The target was an acetyltransferase (GNAT) family protein from Paenibacillus.

Target sequence: MSKHTLPIRIEPMLSNHIPAVSQLLALGFIAKFQTRAHLTDHELAYFFQQLLSLYPLGPQSHRLVALQEGVVIGTMCLMWKHPDQTPIKHGFPALKSFRPLSKWTVLKLLVGLQALEHKPSDNECYISDITVHPEYRGKGAGTCLLQYAMQIVFREPSLQVLSLHVSKKNRRAEQLYEQLNFRKHSTLTNFASGLLFKEPLWHYMLLHVKTTTDV

Starting minibinder sequence: MEEVYRIRVSNYNEGVALFLFRNGKKVKLLINLGAGEKESIPQFLLEVDLDDEEDRELLKRIIKFILKLAKKFAKENGLKEFDLLEKFKF

Predicted complex (target, then binder):
Amino acid sequence: MSKHTLPIRIEPMLSNHIPAVSQLLALGFIAKFQTRAHLTDHELAYFFQQLLSLYPLGPQSHRLVALQEGVVIGTMCLMWKHPDQTPIKHGFPALKSFRPLSKWTVLKLLVGLQALEHKPSDNECYISDITVHPEYRGKGAGTCLLQYAMQIVFREPSLQVLSLHVSKKNRRAEQLYEQLNFRKHSTLTNFASGLLFKEPLWHYMLLHVKTTTDV
Amino acid sequence: MEEVYRIRVSNYNEGVALFLFRNGKKVKLLINLGAGEKESIPQFLLEVDLDDEEDRELLKRIIKFILKLAKKFAKENGLKEFDLLEKFKF
Repeated sequence: MSKHTLPIRIEPMLSNHIPAVSQLLALGFIAKFQTRAHLTDHELAYFFQQLLSLYPLGPQSHRLVALQEGVVIGTMCLMWKHPDQTPIKHGFPALKSFRPLSKWTVLKLLVGLQALEHKPSDNECYISDITVHPEYRGKGAGTCLLQYAMQIVFREPSLQVLSLHVSKKNRRAEQLYEQLNFRKHSTLTNFASGLLFKEPLWHYMLLHVKTTTDV
Repeated sequence: MEEVYRIRVSNYNEGVALFLFRNGKKVKLLINLGAGEKESIPQFLLEVDLDDEEDRELLKRIIKFILKLAKKFAKENGLKEFDLLEKFKF
């Protein structure tokens, strides 16, 4: 007798999810860049926890969690323009808020992450990050997150495409996205990411969720 | 507030830049990486206090780091001209 697969639910992140999401972001960073930026796993998770807690997302950014039996097993952040909303602008980062991490280490992380920022076009929903906990891989959480993103694009009148960046080195992720009908649109060089994280080359990939035949 | 330091190198679509603006003992830093043609491109902003020793050391490290990036960018894109301003040595 096989066990039933437990349901995976996709929900907006709540403040009580931040510790678990911060750990996922650290794991995703390590997997994406093959580096901890000279931090321990705990220190990197702490960096993301402070980042999430102190710099709330603007109205054009939406962080989701994948839950199984109340446990956060994955996260994804989506960005798209809302024509009726003004983006929230944050002031200077307060490097002191990341103590005891050194200001230099925090600055390098912030600069590297900012250099990876992407401003979506008017019809674009951008996946700025997606991570599934390693112990929960192969159970469909990543597919659930991506299907949820596709449903958002389908239902939002202004959106047509779902997009992401994937490192040129990450052939497995690239092939997965191609199997889901993402196609390479362009390749770009990110010099800060190359210097700080040894990851200079990125494919910008698009999935056209809506077609002209779906009018 | 006065612009006192600048490193900038860019091509058609990309660039590396650092701008320093001083107001008394405060210095605001504007770091722009990867998008050279539009000043509306997202920028990293930071403020340091020149009376703080850790902040002075941080500022020196930032300048060295950005210059290294700018040189790498220039080399990889065949660029020889840098837009430089230095009213103060930090």

All structures and outcomes below were computational predictions, with no experimental confirmation.

## Mutant 1

The starting binder received Asp52Asn and Leu69Asn. Loop residue Asp52 had grazed target Lys103, and helical Leu69 had packed against target Leu195. Introducing both swaps left predicted affinity about the same, so the starting design remained the incumbent. Asn52 made no steady contact, while Asn69 still met Leu195, suggesting that this contact tolerated a polar side chain.

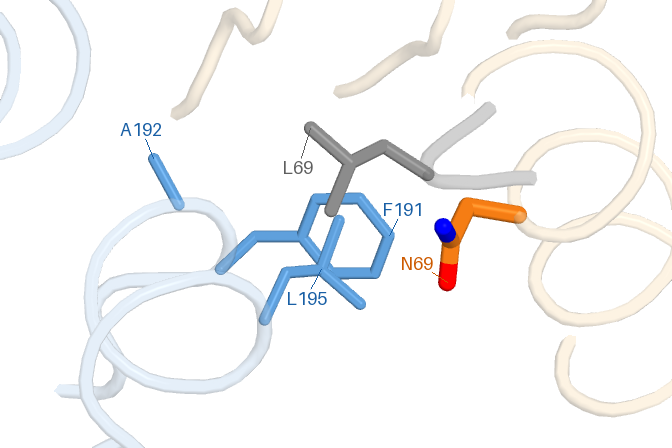
Leu69Asn near target Phe191, Ala192 and Leu195, with the old side chain gray, the new one orange and target residues blue. Here and below, any dashes link polar atoms that lie close in one sampled model; the text goes by what most predictions agree on, which may be fewer bonds.

## Mutant 2

Phe44Arg replaced a strand residue lying against target Leu110, Val111 and Gln114, and Glu54Asp shortened a helix residue touching target Lys103. The computed consequence for complex formation was negligible, and the incumbent stayed. Arg44 packed against target His90, Gly91, Phe92 and Gln114 and formed a salt bridge with Glu117, while Asp54 lost steady contact. The new charge pair may have offset the lost packing.

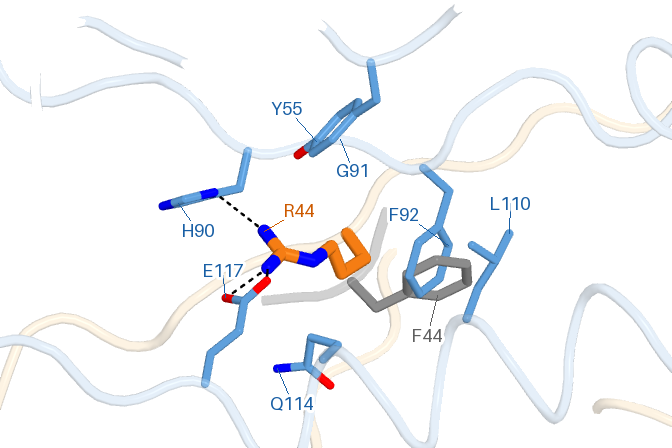
Phe44Arg with target Tyr55, His90, Gly91, Phe92, Leu110, Gln114 and Glu117.

## Mutant 3

Glu47Ile altered a strand residue resting on target Phe92, and Lys72Met a helix residue without steady target contact. Checked in silico, the pair looked like a major downgrade and was discarded. No reliable pose emerged, leaving the cause unclear.

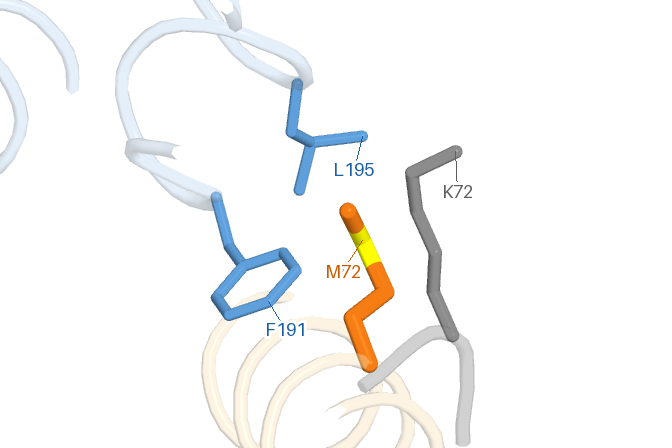
Lys72Met with target Phe191 and Leu195.

## Mutant 4

Leu29Arg changed a strand residue with no lasting target contact, and Arg61Lys a helix residue packed against target Trp104. With both introduced, the predicted verdict was severe impairment, and the incumbent stood. The complex could not be modelled confidently. A charge at position 29 might have disturbed the binder's fold, but neither swap was tested alone.

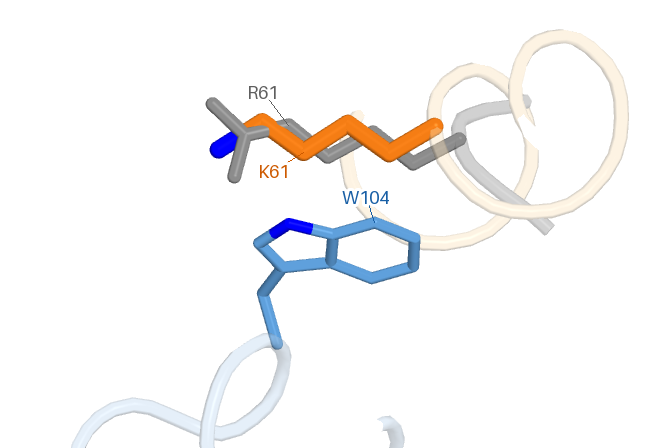
Arg61Lys beside target Trp104.

## Mutant 5

Leu45Glu replaced a strand residue packed on target Phe92, and Glu76Ala a helix residue that only brushed target Phe191. Introducing them greatly raised predicted affinity, and this mutant became the incumbent. Glu45 kept only marginal contact with Phe92, which binder Phe44 now engaged, while Ala76 and binder Leu69 both packed on Phe191. Removing a carboxylate may have let the helix settle against that aromatic ring, although the two swaps' contributions were not separated.

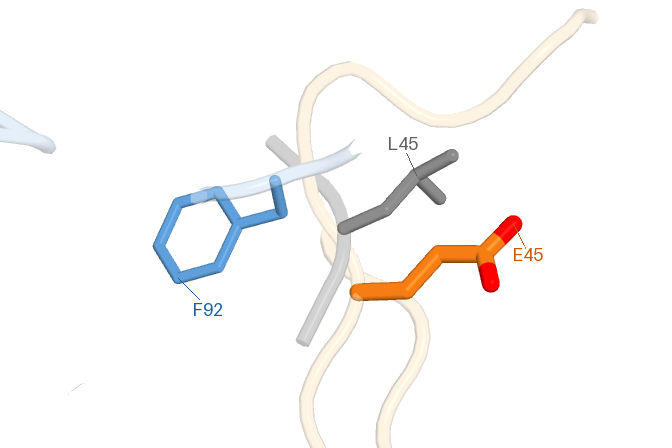
Leu45Glu beside target Phe92.

## Mutant 6

Gln43Phe and Glu45Ala changed strand residues that lightly touched target Gln114 and Phe92, respectively. The modelled consequence for complex formation was a loss, so neither was kept. Phe43 merely skimmed both target residues, Ala45 packed on Phe92, and binder Pro42 and Phe44 gained backbone hydrogen bonds to Gln114. However, binder Phe65 lost target Leu195, so gains along the strand may have come at the helix's expense.

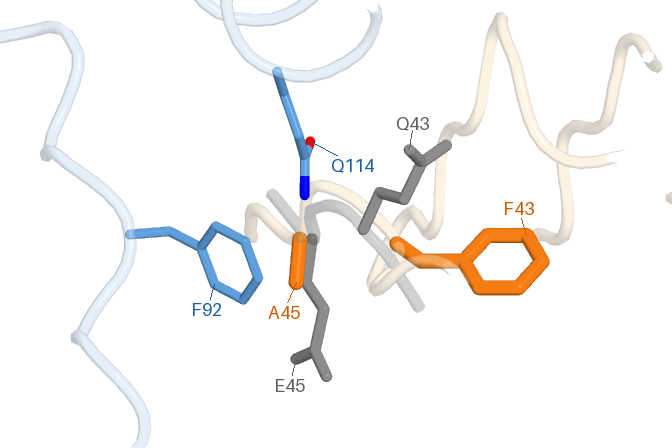
Gln43Phe and Glu45Ala with target Phe92 and Gln114.

## Mutant 7

Ile62Val and Phe65Val shrank two helix residues. Ile62 had contacted target Leu107, and Phe65 had spanned target Trp104, Val111, Ala192, Leu195 and Leu196. In silico, this looked like a downgrade, and the incumbent was retained. Val62 only grazed Trp104 and Leu107, and Val65 reached Trp104 alone. The valines were probably too small to cover this hydrophobic surface.

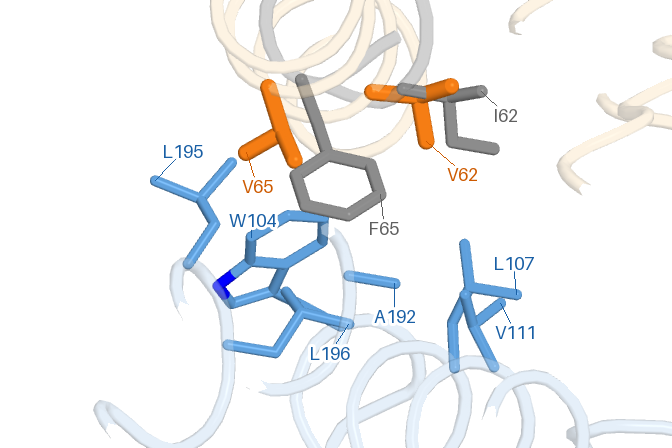
Phe65Val and Ile62Val with target Trp104, Leu107, Val111, Ala192, Leu195 and Leu196.

## Mutant 8

Glu45Asp shortened the strand residue brushing target Phe92, and Glu54Lys reversed a charge lying against target Lys103. The predicted verdict for binding was heavy impairment, and both were dropped. No dependable pose was obtained. Repulsion between Lys54 and Lys103 was plausible, though Asp45 may also have contributed.

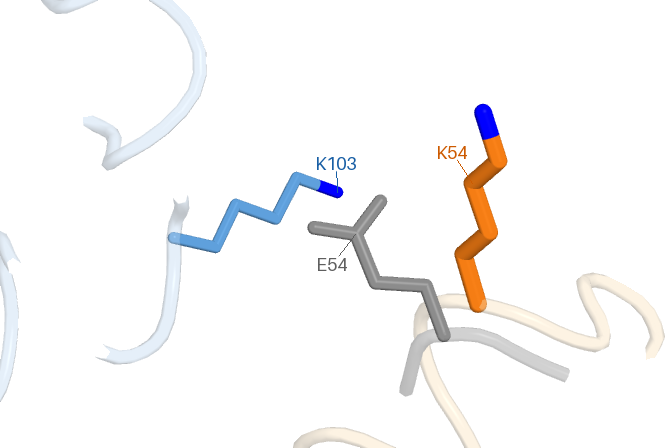
Glu54Lys beside target Lys103.

## Mutant 9

Glu37Arg and Ile41Glu altered two loop residues, neither in steady contact with the target. Introducing them raised predicted affinity, and both were carried into a new incumbent. Arg37 formed a salt bridge with target Glu117, despite lying near the like-charged Lys119, and Glu41 formed another with target Lys89. Complementary charges apparently recruited this loop into the interface, though either swap could have dominated.

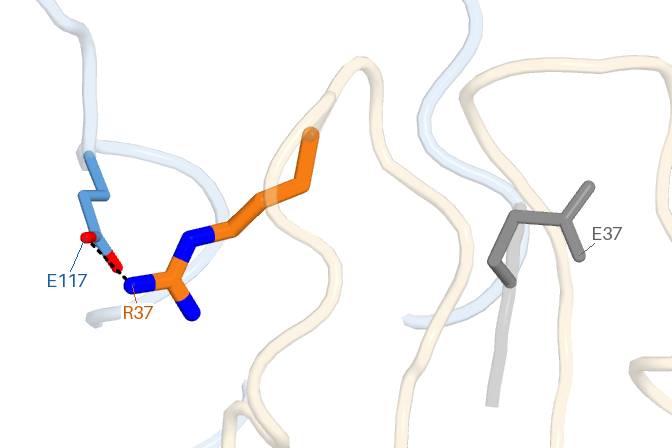
Glu37Arg with target Glu117, the old binder laid onto the new pose.

## Mutant 10

Glu54Arg and Ala76Val both fell in the helix. Glu54 had formed a salt bridge with target Arg99, packed on target Lys103 and hydrogen-bonded to its backbone, while Ala76 had rested on target Phe191. The computed consequence was a large loss, leaving the incumbent in place. The pose became uncertain. Arg54 would have faced two positive residues, and Val76 may have crowded Phe191.

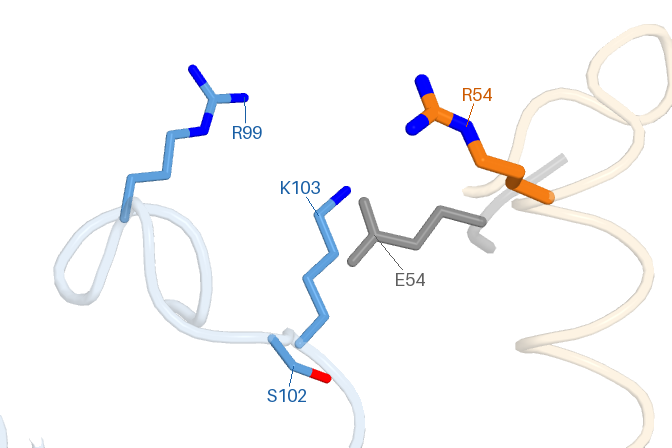
Glu54Arg with target Arg99, Ser102 and Lys103.

## Mutant 11

Phe65Arg replaced the helix's ring against target Trp104, Ala192, Leu195 and Leu196, and Lys72Ala trimmed a side chain now lying on Leu195. In silico, the mutant looked like a steep downgrade and was set aside. Arg65 retained only Trp104, Ala72 hardly reached target Phe191, and binder Phe44 lost target Leu110. Placing a charge in the nonpolar patch while removing neighboring packing probably loosened the interface.

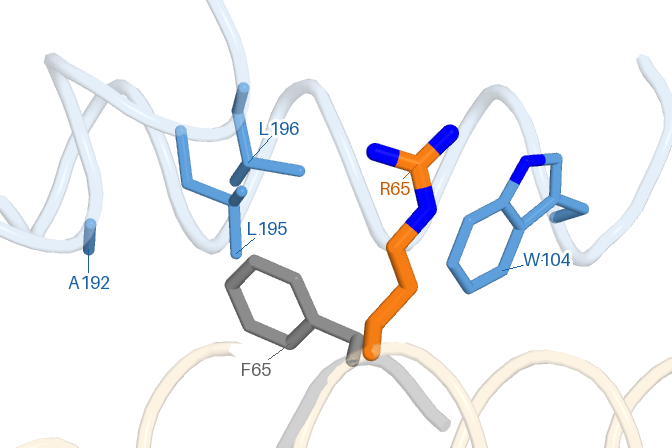
Phe65Arg with target Trp104, Ala192, Leu195 and Leu196.

## Mutant 12

Leu33Tyr changed a loop residue contacting target Val111 and Ala192, and Arg37Lys changed the loop's partner for target Glu117. With these introduced, the predicted verdict was impairment, and the incumbent held. Tyr33 kept both contacts, adding target Ala115 and a hydrogen bond to the Val111 backbone, but binder Phe65 lost Ala192. Lys37 lost the salt bridge yet remained near target Lys119, possibly leaving repulsion uncompensated.

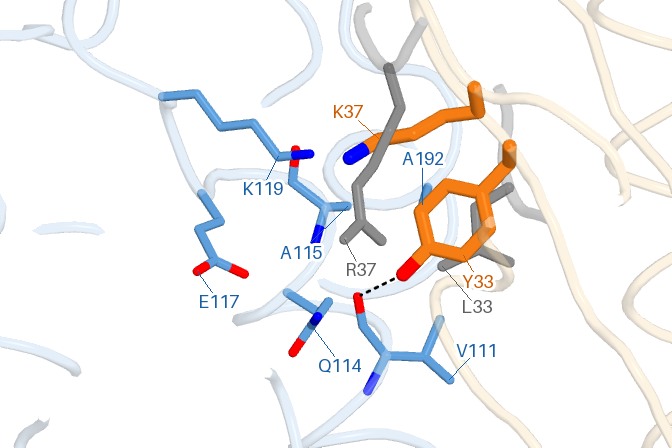
Leu33Tyr and Arg37Lys with target Val111, Gln114, Ala115, Glu117, Lys119 and Ala192.

## Mutant 13

Phe44Trp enlarged the strand residue against target Phe92, Leu110, Val111 and Gln114, and Arg61Gln neutralized the helix residue on target Trp104. Introducing them lowered predicted affinity, so they were not adopted. Trp44 lost only Leu110, and Gln61 still met Trp104. The larger ring may have fitted less well, or glutamine may have matched the tryptophan face less well than arginine did.

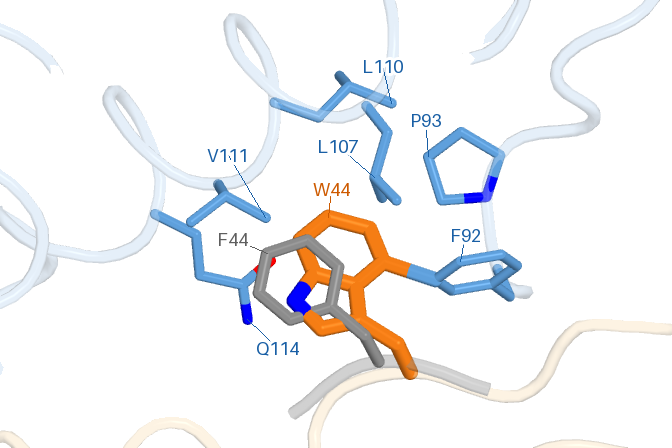
Phe44Trp with target Phe92, Pro93, Leu107, Leu110, Val111 and Gln114.

## Mutant 14

Pro42Glu replaced a loop residue lacking steady target contact, and Ile62Val shortened the helix residue on target Leu107. The modelled consequence was a large loss, and the incumbent remained. Glu42 reached target Lys119, but Val62 again made only glancing contacts. Binder Leu33 lost target Val111, and the bridge from binder Arg37 to target Glu117 broke, suggesting that removing proline had rearranged the loop.

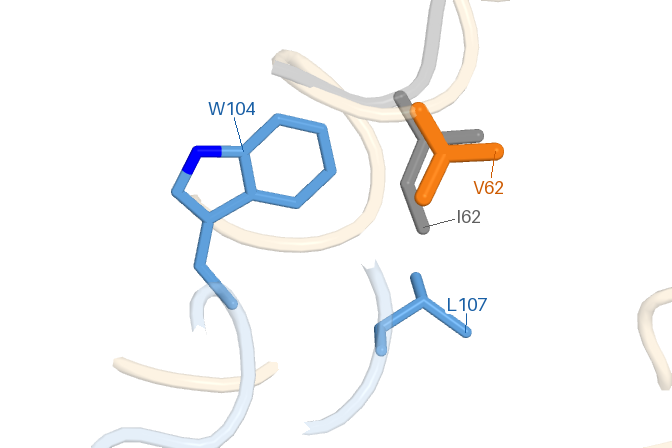
Ile62Val with target Trp104 and Leu107.

## Mutant 15

Glu54Thr removed the helix's acid beside target Arg99 and Lys103, and Phe65Met replaced its ring against target Trp104, Ala192, Leu195 and Leu196. Checked in silico, the pair looked like a major downgrade and was rejected. Thr54 only brushed Lys103. Met65 contacted Trp104, Leu196 and target Val111, but neither it nor binder Lys72 packed on Leu195. Lost charge pairing and thinner packing probably both mattered.

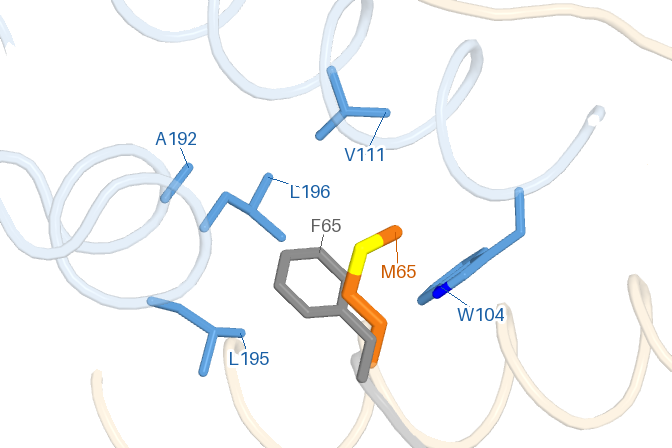
Phe65Met with target Trp104, Val111, Ala192, Leu195 and Leu196.

## Final design and target preferences

Mutant 9 was the best overall, carrying Glu37Arg, Ile41Glu, Leu45Glu and Glu76Ala. Its interface was confidently modelled, and its predicted binding was far better than that of the starting design.

Final sequence: MEEVYRIRVSNYNEGVALFLFRNGKKVKLLINLGAGRKESEPQFELEVDLDDEEDRELLKRIIKFILKLAKKFAKANGLKEFDLLEKFKF

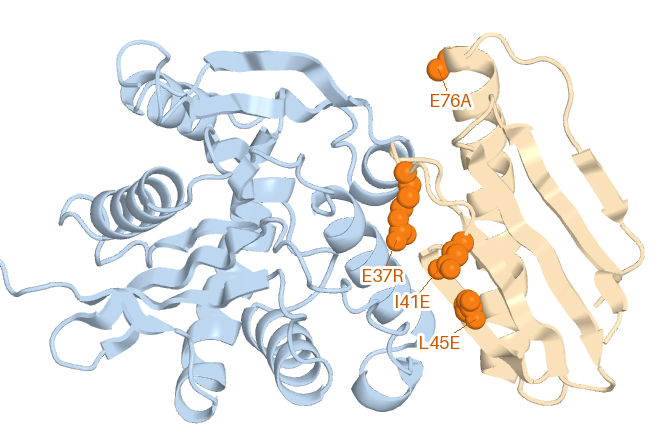
The final complex, with the target pale blue, the binder pale orange and side chains differing from the start as orange spheres.

Because swaps came in pairs, preferences at single positions remained inferences. The predictions favored a largely hydrophobic binder helix, with Phe65 across target Trp104, Ala192, Leu195 and Leu196, Ile62 on target Leu107, and Leu69, Phe73 and a small Ala76 on target Phe191. Binder Leu58 and Arg61 also covered Trp104, and Lys72 lay along Leu195. Outside the helix, binder Phe44 met target Phe92, Leu110, Val111 and Gln114, and Leu33 met Val111 and Ala192, while position 45 did not need to be hydrophobic.

Around this core, the predictions favored complementary charges: binder Glu54 and Asp55 toward target Arg99 and Lys103, binder Arg37 toward target Glu117, and binder Glu41 toward target Lys89. They disfavored mutants that shrank Ile62, replaced Phe65 with a nonaromatic residue, put a positive or neutral side chain at position 54, or broke the salt bridge to Glu117.